# Antibody Fv variants against Caenorhabditis briggsae mdt-20

The target is Mediator of RNA polymerase II transcription subunit 20 (mdt-20) from Caenorhabditis briggsae, and the binder is an antibody Fv. Nothing here is measured: all structures and effects on binding are model predictions.

Target sequence: MGVSWVFEAEQTAKSVERILEGIGAELMGQFQVDVIPYNPATPSTDYATNIVMHHSKCPQSTFSICPKTDFRVSPKAVCDRGFDLILGKLAGGLVIDNAGKIEINGNEYNIHSDWTVRVGTATQGTTVKGVVVEVEYDPTVIIVQCREMMAEFIKQVFNKYHETQPEIFKITEKPERYSTLDTMWQYLQIAAKLRKKT

Starting design: VH: EVQLVQSGAEVKKPGATVKISCKVSGYTFTDYFMNWVQQAPGKGLEWMGWVDPKDGETDYAEKFQGRVTITADTSTDTAYMELSSLRSEDTAVYYCARDRPYWSDYFDPWGQGTTVTVSS VL: DIQMTQSPSSLSASVGDRVTITCKASQSISSEVDWYQQKPGKAPKLLIYAASSLQSGVPSRFSGSGSGTDFTFTISSLQPEDIATYYCQQSWDTPYTFGGGTKVEIK

The two are predicted to dock like this:
């Protein structure tokens, strides 16, 4: 559970995986992330779209974000998986938007024990929307301790993507501990962009 | 306070090119898409395309494909829309509009608009 | 392309009247409809997003409803400052498309 840098890759998932294999990355298994919109069922000033997300590395958690202007002002919560069941039973509140769901499925790699790289294909229904890469540095949860090293890792491995840092990395105040919600915000932003693509 | 300030009105001849600027302030330019919308007299609002300032990626409406170029300059926090081979029917007000990239994709705020007049 | 058919094209009502505007999408777009108000010479202003969510700072007399293909925008009690043209917009898929607009006037 470390700091993650999530980005969209221009290459195919196979091409990215070949790069990782070429530098000696060890395949560790599969991963999944899903991003599920819930919309207000009725006209109301009391409800807004809620994005419910899951990451396979946190199999007992449900992540909920009501996206606003930016991360700092967006209401967000981490719940157990019982939250999914409660959402399914809320009459007149929120309705799942299955058509708007983005699923990211792929493989997880380890490099020198400290680095975990996840490479997934994002789909909406049966349509492929793009390729998503998550680079996790496992040893710390403090962004300022690793962000420059993470940028150098991404530069050395991919020779690309390292110049566009995630929003969460640009915090000017001293951040508290990095959490999985910060990772899920990055997935939310990428999924939202991928939905706009044909 | 979020602001989108567009360049001033332009008068052009048919066949010319116009380039309109939209300078932003009050938010992180690279975190949101910038859209461009045409409003011709007697017609409603018509979407032209968007740019993602983060990486320069664009998408254009088919009607404008081949004539429109939408760009972003992150060093000046300014988006541009360039429309070439102008026709009289391109006489319109042009708006930039910030797009929230989340599941509630909507335009807020809008620039003040730039009037382009194409006359022979 | 997703067509948004907005009706009526114009209407006149008295102060205090309930005003209803509709948009119909040419295909299912879930709840991906936004509503804008445009006063003469001004840029559009967002009122409602995601079919029914009220934008911050917008009076509660404005509301929206609908899902799938049929969407409704309501002003519960028309005020003099509500004289404007109103547009629906789908944000489901590019090209983003707008309804033809509804001009609202006071009798």
């Amino acid at each position: 559970m470390g700091v993650s840098w999530v980005f969209e890759a221009e290459q195919t998932a196979k091409s990215v995986e070949r790069i990782l294999e070429g530098i000696g990355a060890e395949l560790m298994g599969q991963f999944q992330v899903d991003v599920i919109p819930y919309n207000p069922a009725t006209p109301s000033t009391d409800y807004a779209t809620n994005i419910v997300m899951h990451h396979s590395k946190c199999p007992q958690s449900t992540f909920s974000i009501c996206p606003k202007t930016d991360f700092r002002v967006s209401p967000k919560a981490v719940c157990d998986r019982g939250f999914d069941l409660i959402l399914g039973k809320l009459a007149g509140g929120l309705v799942i938007d299955n058509a708007g769901k983005i699923e990211i499925n792929g493989n997880e790699y380890n490099i020198h024990s400290d680095w975990t790289v996840r490479v997934g294909t994002a789909t909406q229904g049966t349509t492929v929307k793009g390729v998503v890469v998550e680079v996790e540095y496992d040893p710390t949860v403090i962004i300022v301790q690793c962000r420059e090293m993470m940028a150098e890792f991404i530069k050395q491995v991919f020779n690309k993507y390292h110049e566009t840092q995630p929003e969460i990395f640009k915090i000017t105040e001293k951040p508290e501990r990095y959490s999985t919600l910060d990772t899920m915000w990055q997935y939310l932003q990428i999924a939202a962009k991928l939905r706009k693509k044909t | 306070e979020v602001q989108l300030v567009q360049s001033g009105a332009e008068v052009k001849k048919p066949g010319a090119t116009v380039k309109i600027s939209c300078k932003v302030s009050g938010y992180t330019f690279t975190d949101y898409f910038m859209n461009w919308v045409q409003q011709a007299p007697g017609k409603g609002l018509e979407w032209m395309g968007w740019v993602d300032p983060k990486d320069g990626e664009t998408d254009y409406a088919e009607k404008f494909q081949g004539r429109v170029t939408i760009t972003a300059d992150t060093s000046t926090d300014t988006a541009y829309m360039e429309l070439s081979s102008l026709r009289s029917e391109d006489t319109a007000v042009y708006y930039c509009a910030r797009d929230r990239p989340y599941w509630s994709d909507y335009f807020d705020p809008w620039g003040q608009g730039t009037t382009v007049t194409v006359s022979s | 392309d997703i067509q948004m058919t907005q009706s009526p094209s114009s209407l006149s009502a008295s102060v205090g009247d309930r005003v209803t505007i509709t948009c119909k999408a040419s295909q299912s777009i879930s709840s991906e409809v936004d509503w804008y108000q445009q006063k003469p010479g001004k840029a559009p202003k967002l009122l409602i997003y995601a079919a029914s969510s009220l934008q911050s700072g917008v009076p509660s007399r404005f509301s929206g409803s609908g899902s799938g293909t049929d969407f409704t925008f309501t002003i519960s009690s028309l005020q003099p400052e509500d004289i404007a043209t109103y547009y629906c917009q789908q944000s489901w898929d590019t090209p983003y498309t707008f309804g033809g607009g509804t001009k609202v006037e006071i009798k």

Numbering runs sequentially along each chain, without an antibody numbering scheme. Each design is made from the best one so far, called the parent, and compared with it.

The starting Fv sits against a basic helical stretch near the end of the target sequence. Heavy Asp52, Asp55 and Glu57 form salt bridges with target Lys193, heavy Asp99 and Asp105 pair with target Lys196, and heavy Phe33 lies against both lysines. In CDR-H3, heavy Tyr102 meets target Pro67, Trp185, Leu188 and Gln189, while heavy Trp103 covers a largely hydrophobic patch that includes target Val35, Pro37 and Ile51. Light Trp92 rests on target Ala99, and light Glu32 pairs with target Arg195 while lying near the like charge of target Asp97.

## 1. Heavy R100E/W103I

Consider heavy R100E/W103I, which is predicted to worsen binding. In the parent, heavy Arg100 hydrogen-bonds to the backbone of target Pro67, and heavy Trp103 spans the hydrophobic patch. The variant cannot be placed reliably, so its contacts are unknown. Isoleucine probably covers less of the patch than an indole, and glutamate cannot donate arginine's hydrogen bond, but either mutation could be responsible. The parent stays.

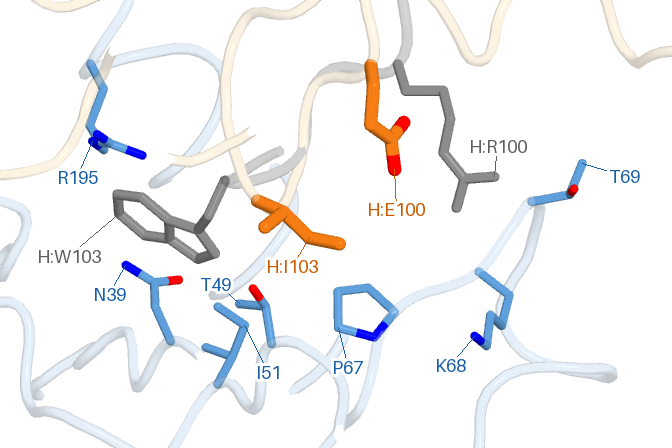
Heavy R100E/W103I near target Ile51, Pro67 and Arg195, with old side chains in gray, new ones in orange and target residues in blue. Only one of the repeated predictions is pictured each time, with dashes for its possible hydrogen bonds; the text follows the consensus of the predictions, so the two can differ.

## 2. Heavy Y32H/F33W

Under heavy Y32H/F33W, the modelled interface becomes neither clearly stronger nor weaker. Heavy His32 gives up the tyrosine's contact with target Thr69, while heavy Trp33 lies against target Lys193 and Lys196 as phenylalanine does. Elsewhere, heavy Asp31 gains a salt bridge to target Lys170, and heavy Asp99 loses its bridge to target Lys196. Such exchanges may roughly cancel, and neither mutation is kept.

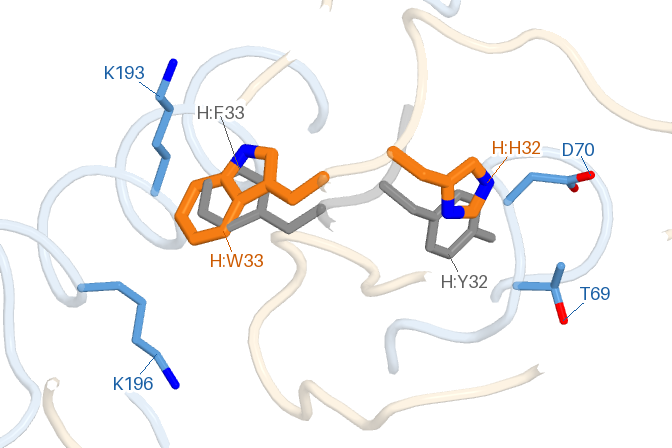
Heavy Y32H/F33W beside target Thr69, Asp70, Lys193 and Lys196.

## 3. Heavy F33Y/K54R

Heavy F33Y/K54R, applied to the parent, yields a far tighter predicted binder. Heavy Tyr33 keeps the ring against target Lys193 and Lys196. Where heavy Lys54 rests on target Thr164, arginine forms a salt bridge with target Glu167, plausibly helped by its longer reach and broad guanidinium group.

The pose also shifts. Heavy Trp50 gains a hydrogen bond to the backbone of target Lys196, and heavy Asp31 replaces heavy Tyr32 against target Thr69. The gain cannot be assigned to either mutation alone, and both carry forward.

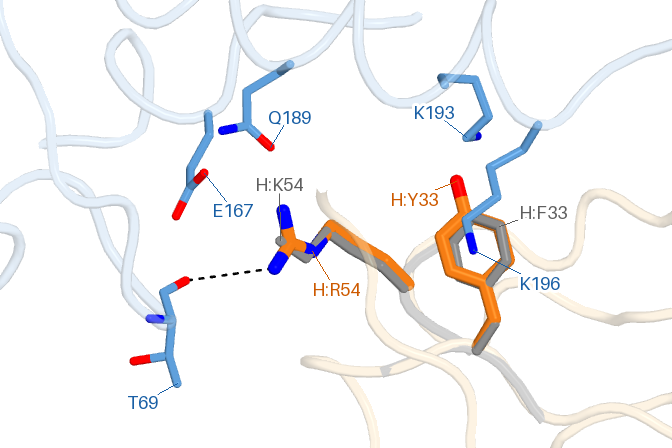
Heavy F33Y/K54R with target Glu167, Lys193 and Lys196, the old binder overlaid on the new pose.

## 4. Heavy R54K/Y102H

Versus the parent, heavy R54K/Y102H is expected to bind far worse. It replaces the arginine paired with target Glu167, along with a tyrosine that contacts target Pro67, Leu188 and Ala192 and hydrogen-bonds to target Gln189. No dependable pose emerges. The smaller, more polar histidine may suit this partly hydrophobic surface poorly, though the return to lysine could matter as much. Both mutations are dropped.

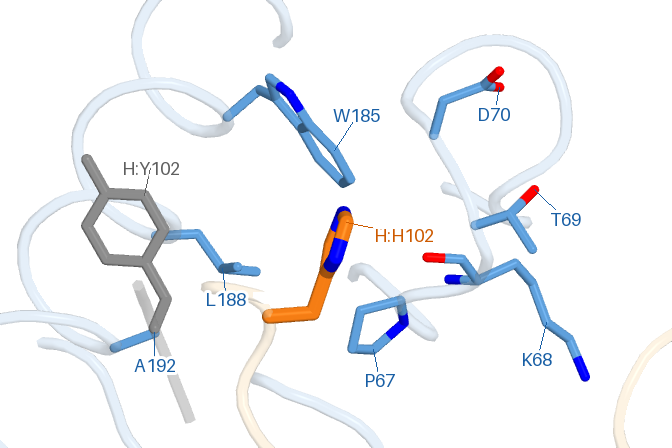
Heavy Y102H among target Pro67, Trp185, Leu188 and Ala192, the old binder superposed on the new pose.

## 5. Heavy W50D/light W92F

For the heavy W50D/light W92F variant, computed binding is far worse. In the parent, heavy Trp50 lies against target Lys196 and hydrogen-bonds to its backbone, while light Trp92 touches target Ala99 and Gln124. The variant's placement is uncertain. Phenylalanine at least keeps a ring, whereas aspartate is a drastic substitute, but this design cannot separate their effects. The parent is unchanged.

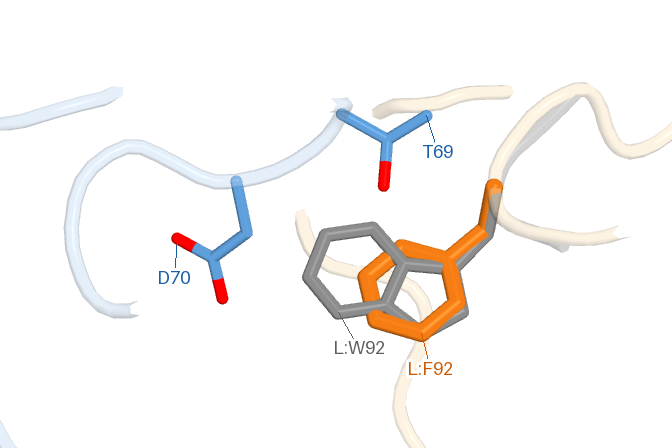
Light W92F with target Thr69 and Asp70, the old binder laid onto the new pose.

## 6. Heavy R54K/D55E

Checked in silico, heavy R54K/D55E looks like a large downgrade. The parent pairs heavy Arg54 with target Glu167 and heavy Asp55 with target Lys193. Both mutations preserve charge, yet the model finds no trustworthy arrangement, which suggests that side-chain length and shape matter in CDR-H2. R54K also appears in design 4, making it a suspect, although neither design isolates it. Neither mutation is kept.

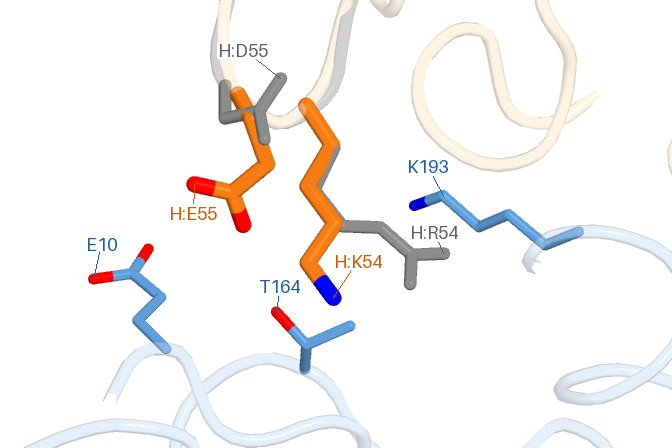
Heavy R54K/D55E with target Glu10, Thr164 and Lys193, the old binder overlaid on the new pose.

## 7. Heavy W50D

Consider heavy W50D alone, which is predicted to worsen binding greatly. There is no reliable pose to inspect, but aspartate offers neither the indole's broad face nor its hydrogen-bond donor for the backbone of target Lys196. A negative charge near this lysine apparently does not compensate. This mutation suffices for a loss like that of design 5, leaving the effect of light W92F unresolved. Heavy Trp50 stays.

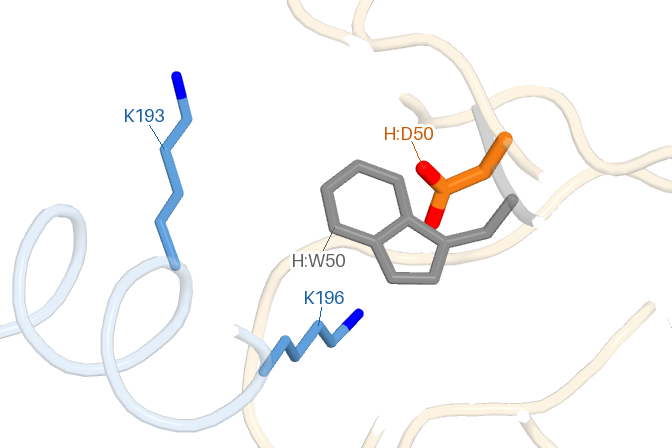
Heavy W50D beside target Lys193 and Lys196.

## 8. Heavy Y106W/light W92Y

Under heavy Y106W/light W92Y, the predicted interface becomes stronger. Heavy Tyr106 has no consistent partner on the target, whereas the larger tryptophan reaches target Tyr47. Light Tyr92 stays on target Ala99 but lacks the old contact with target Gln124.

Elsewhere, heavy Asp59 engages target Thr198, and heavy Ser104 takes over from heavy Arg100 in hydrogen-bonding to target Thr49. The added aromatic packing is a plausible contributor, but the result belongs to the pair. Both mutations enter the parent.

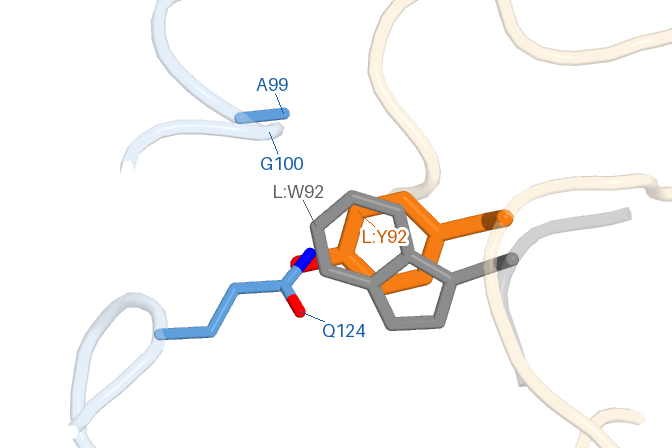
Light W92Y beside target Ala99, Gly100 and Gln124.

## 9. Heavy D105I

Heavy D105I, applied to this parent, yields a far looser binder in the model. The aspartate forms salt bridges with target Arg195 and Lys196, and with isoleucine the complex is poorly defined. The likely cost is leaving these positive charges facing a hydrophobic side chain, though a change in loop shape is also possible. Heavy Asp105 is retained.

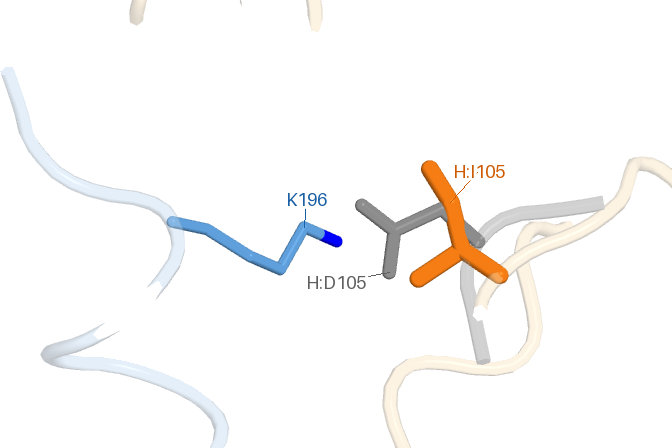
Heavy D105I with target Lys196, the old binder superposed on the new pose.

## 10. Light E32W

Versus the parent, light E32W is predicted to bind about equally well. Light Glu32 sits near the negative charge of target Asp97, while tryptophan lies against that residue and hydrogen-bonds to it. This looks favorable locally, but contacts change elsewhere: heavy Glu57 gains packing with target Lys193 and Lys197, while heavy Asp31 and Asp59 lose theirs with target Thr69 and Thr198. The contacts do not clearly explain the lack of gain. The parent stays.

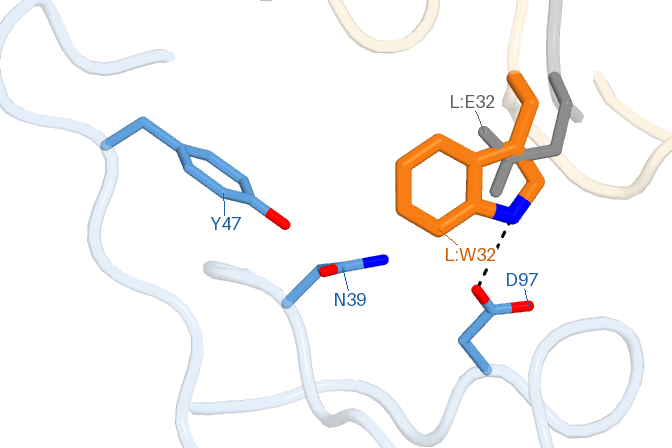
Light E32W near target Asn39, Tyr47 and Asp97.

## 11. Light L54M

For the light L54M variant, computed binding is essentially no different. Leucine only grazes target Pro43, and methionine merely brushes target Ser44 and Thr45. Swapping similar hydrophobic side chains at the rim probably changes little, despite some reshuffling of contacts elsewhere. The mutation is not kept.

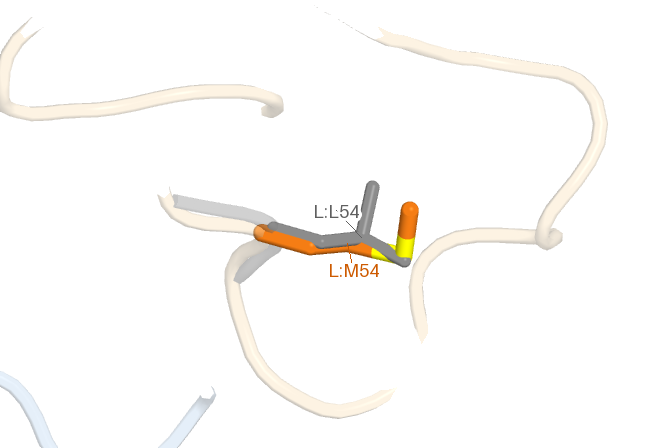
Light L54M, with the old binder laid onto the new pose and no target residue near enough to draw.

## 12. Heavy Y33K

Checked in silico, heavy Y33K looks like a major downgrade. The parent's ring lies against target Lys193 and Lys196, and the variant has no convincing pose. Phenylalanine, tryptophan and tyrosine all make this contact, so lysine probably costs a flat packing surface while adding positive charge beside the target's own. Heavy Tyr33 remains.

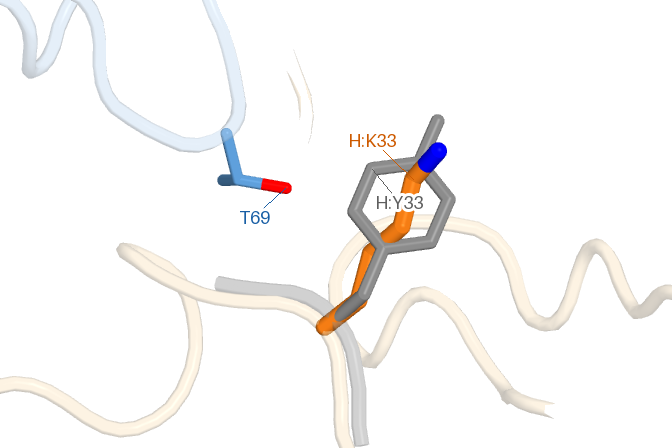
Heavy Y33K with target Thr69, the old binder overlaid on the new pose.

## 13. Heavy W106P/light Y92W

Consider heavy W106P/light Y92W, which is expected to weaken binding sharply. In the parent, heavy Trp106 meets target Tyr47 and light Tyr92 meets target Ala99; the new contacts cannot be read with confidence. Earlier parents accommodate light Trp92, so suspicion falls on proline, which removes the aromatic group and constrains the CDR-H3 backbone. That inference is untested, and both mutations are dropped.

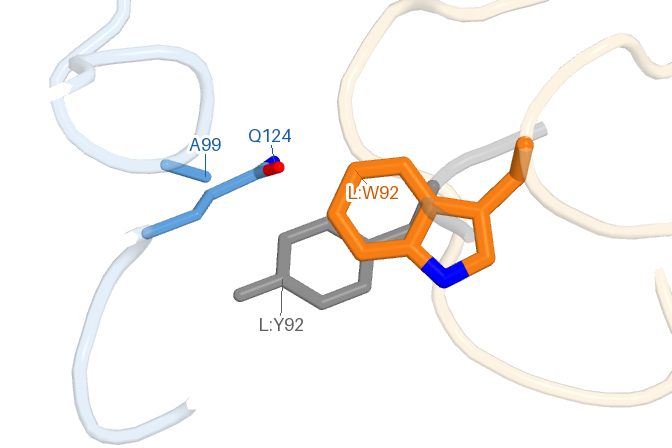
Light Y92W beside target Ala99 and Gln124.

## 14. Light E32Y

Under light E32Y, the modelled interface becomes stronger. Tyrosine removes the like charge near target Asp97, hydrogen-bonds to that residue, and lies against both it and target Gly100. Heavy Trp103 gains contact with target Leu188 and light Tyr92 with target Gln124, while heavy Ser104 loses its hydrogen bond to target Thr49.

Tryptophan in design 10 also removes the charge and bonds to target Asp97, so those changes alone seem insufficient. The slimmer phenol may fit better, as its contact with target Gly100 suggests. The mutation is kept.

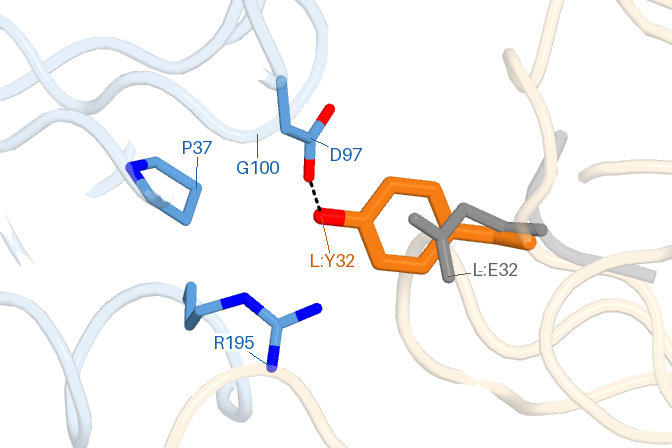
Light E32Y among target Pro37, Asp97, Gly100 and Arg195.

## The resulting design

Design 14 is the best overall, with a confidently modelled interface and far better predicted binding than the start. It carries heavy F33Y/K54R/Y106W and light E32Y/W92Y.

Final sequence: VH: EVQLVQSGAEVKKPGATVKISCKVSGYTFTDYYMNWVQQAPGKGLEWMGWVDPRDGETDYAEKFQGRVTITADTSTDTAYMELSSLRSEDTAVYYCARDRPYWSDWFDPWGQGTTVTVSS VL: DIQMTQSPSSLSASVGDRVTITCKASQSISSYVDWYQQKPGKAPKLLIYAASSLQSGVPSRFSGSGSGTDFTFTISSLQPEDIATYYCQQSYDTPYTFGGGTKVEIK

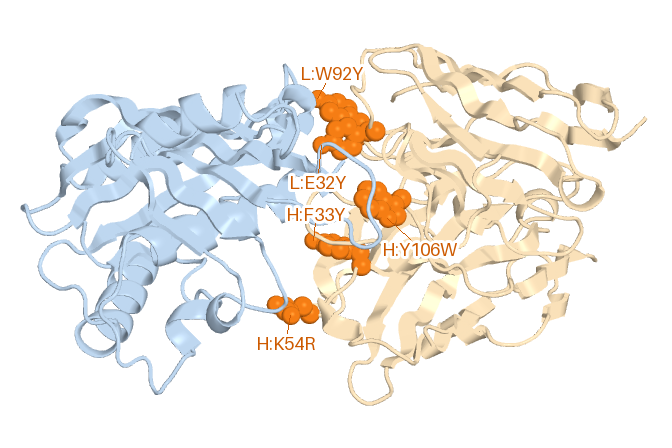
The whole final complex, with the target in pale blue, the binder in pale orange and side chains that differ from the start as orange spheres.

## What this target wants from a binder

Around target Lys193, Arg195 and Lys196, the predictions favor a combination of acids and aromatic rings. Heavy Asp52, Asp55, Glu57, Asp99 and Asp105 supply the countercharge, while heavy Tyr33 and Trp50 provide packing surfaces. Arginine appears preferable at heavy 54, though it is only ever changed alongside another residue. In the final complex it hydrogen-bonds to the backbone of target Thr69, so its earlier salt bridge may not be essential.

Beyond the basic stretch, the favored design relies largely on aromatics: heavy Tyr102 against target Pro67 and Gln189, heavy Trp103 on the hydrophobic patch, and heavy Trp106 on target Tyr47. Light Tyr32 and Tyr92 combine packing with hydrogen bonds around target Asp97 and Ala99.

The predictions argue most directly against lysine at heavy 33, aspartate at heavy 50 and isoleucine at heavy 105. Paired mutations also caution against shrinking heavy 102 or 103, reversing the charge at heavy 100, putting proline at heavy 106, or assuming that swaps preserving charge at heavy 54 and 55 are harmless.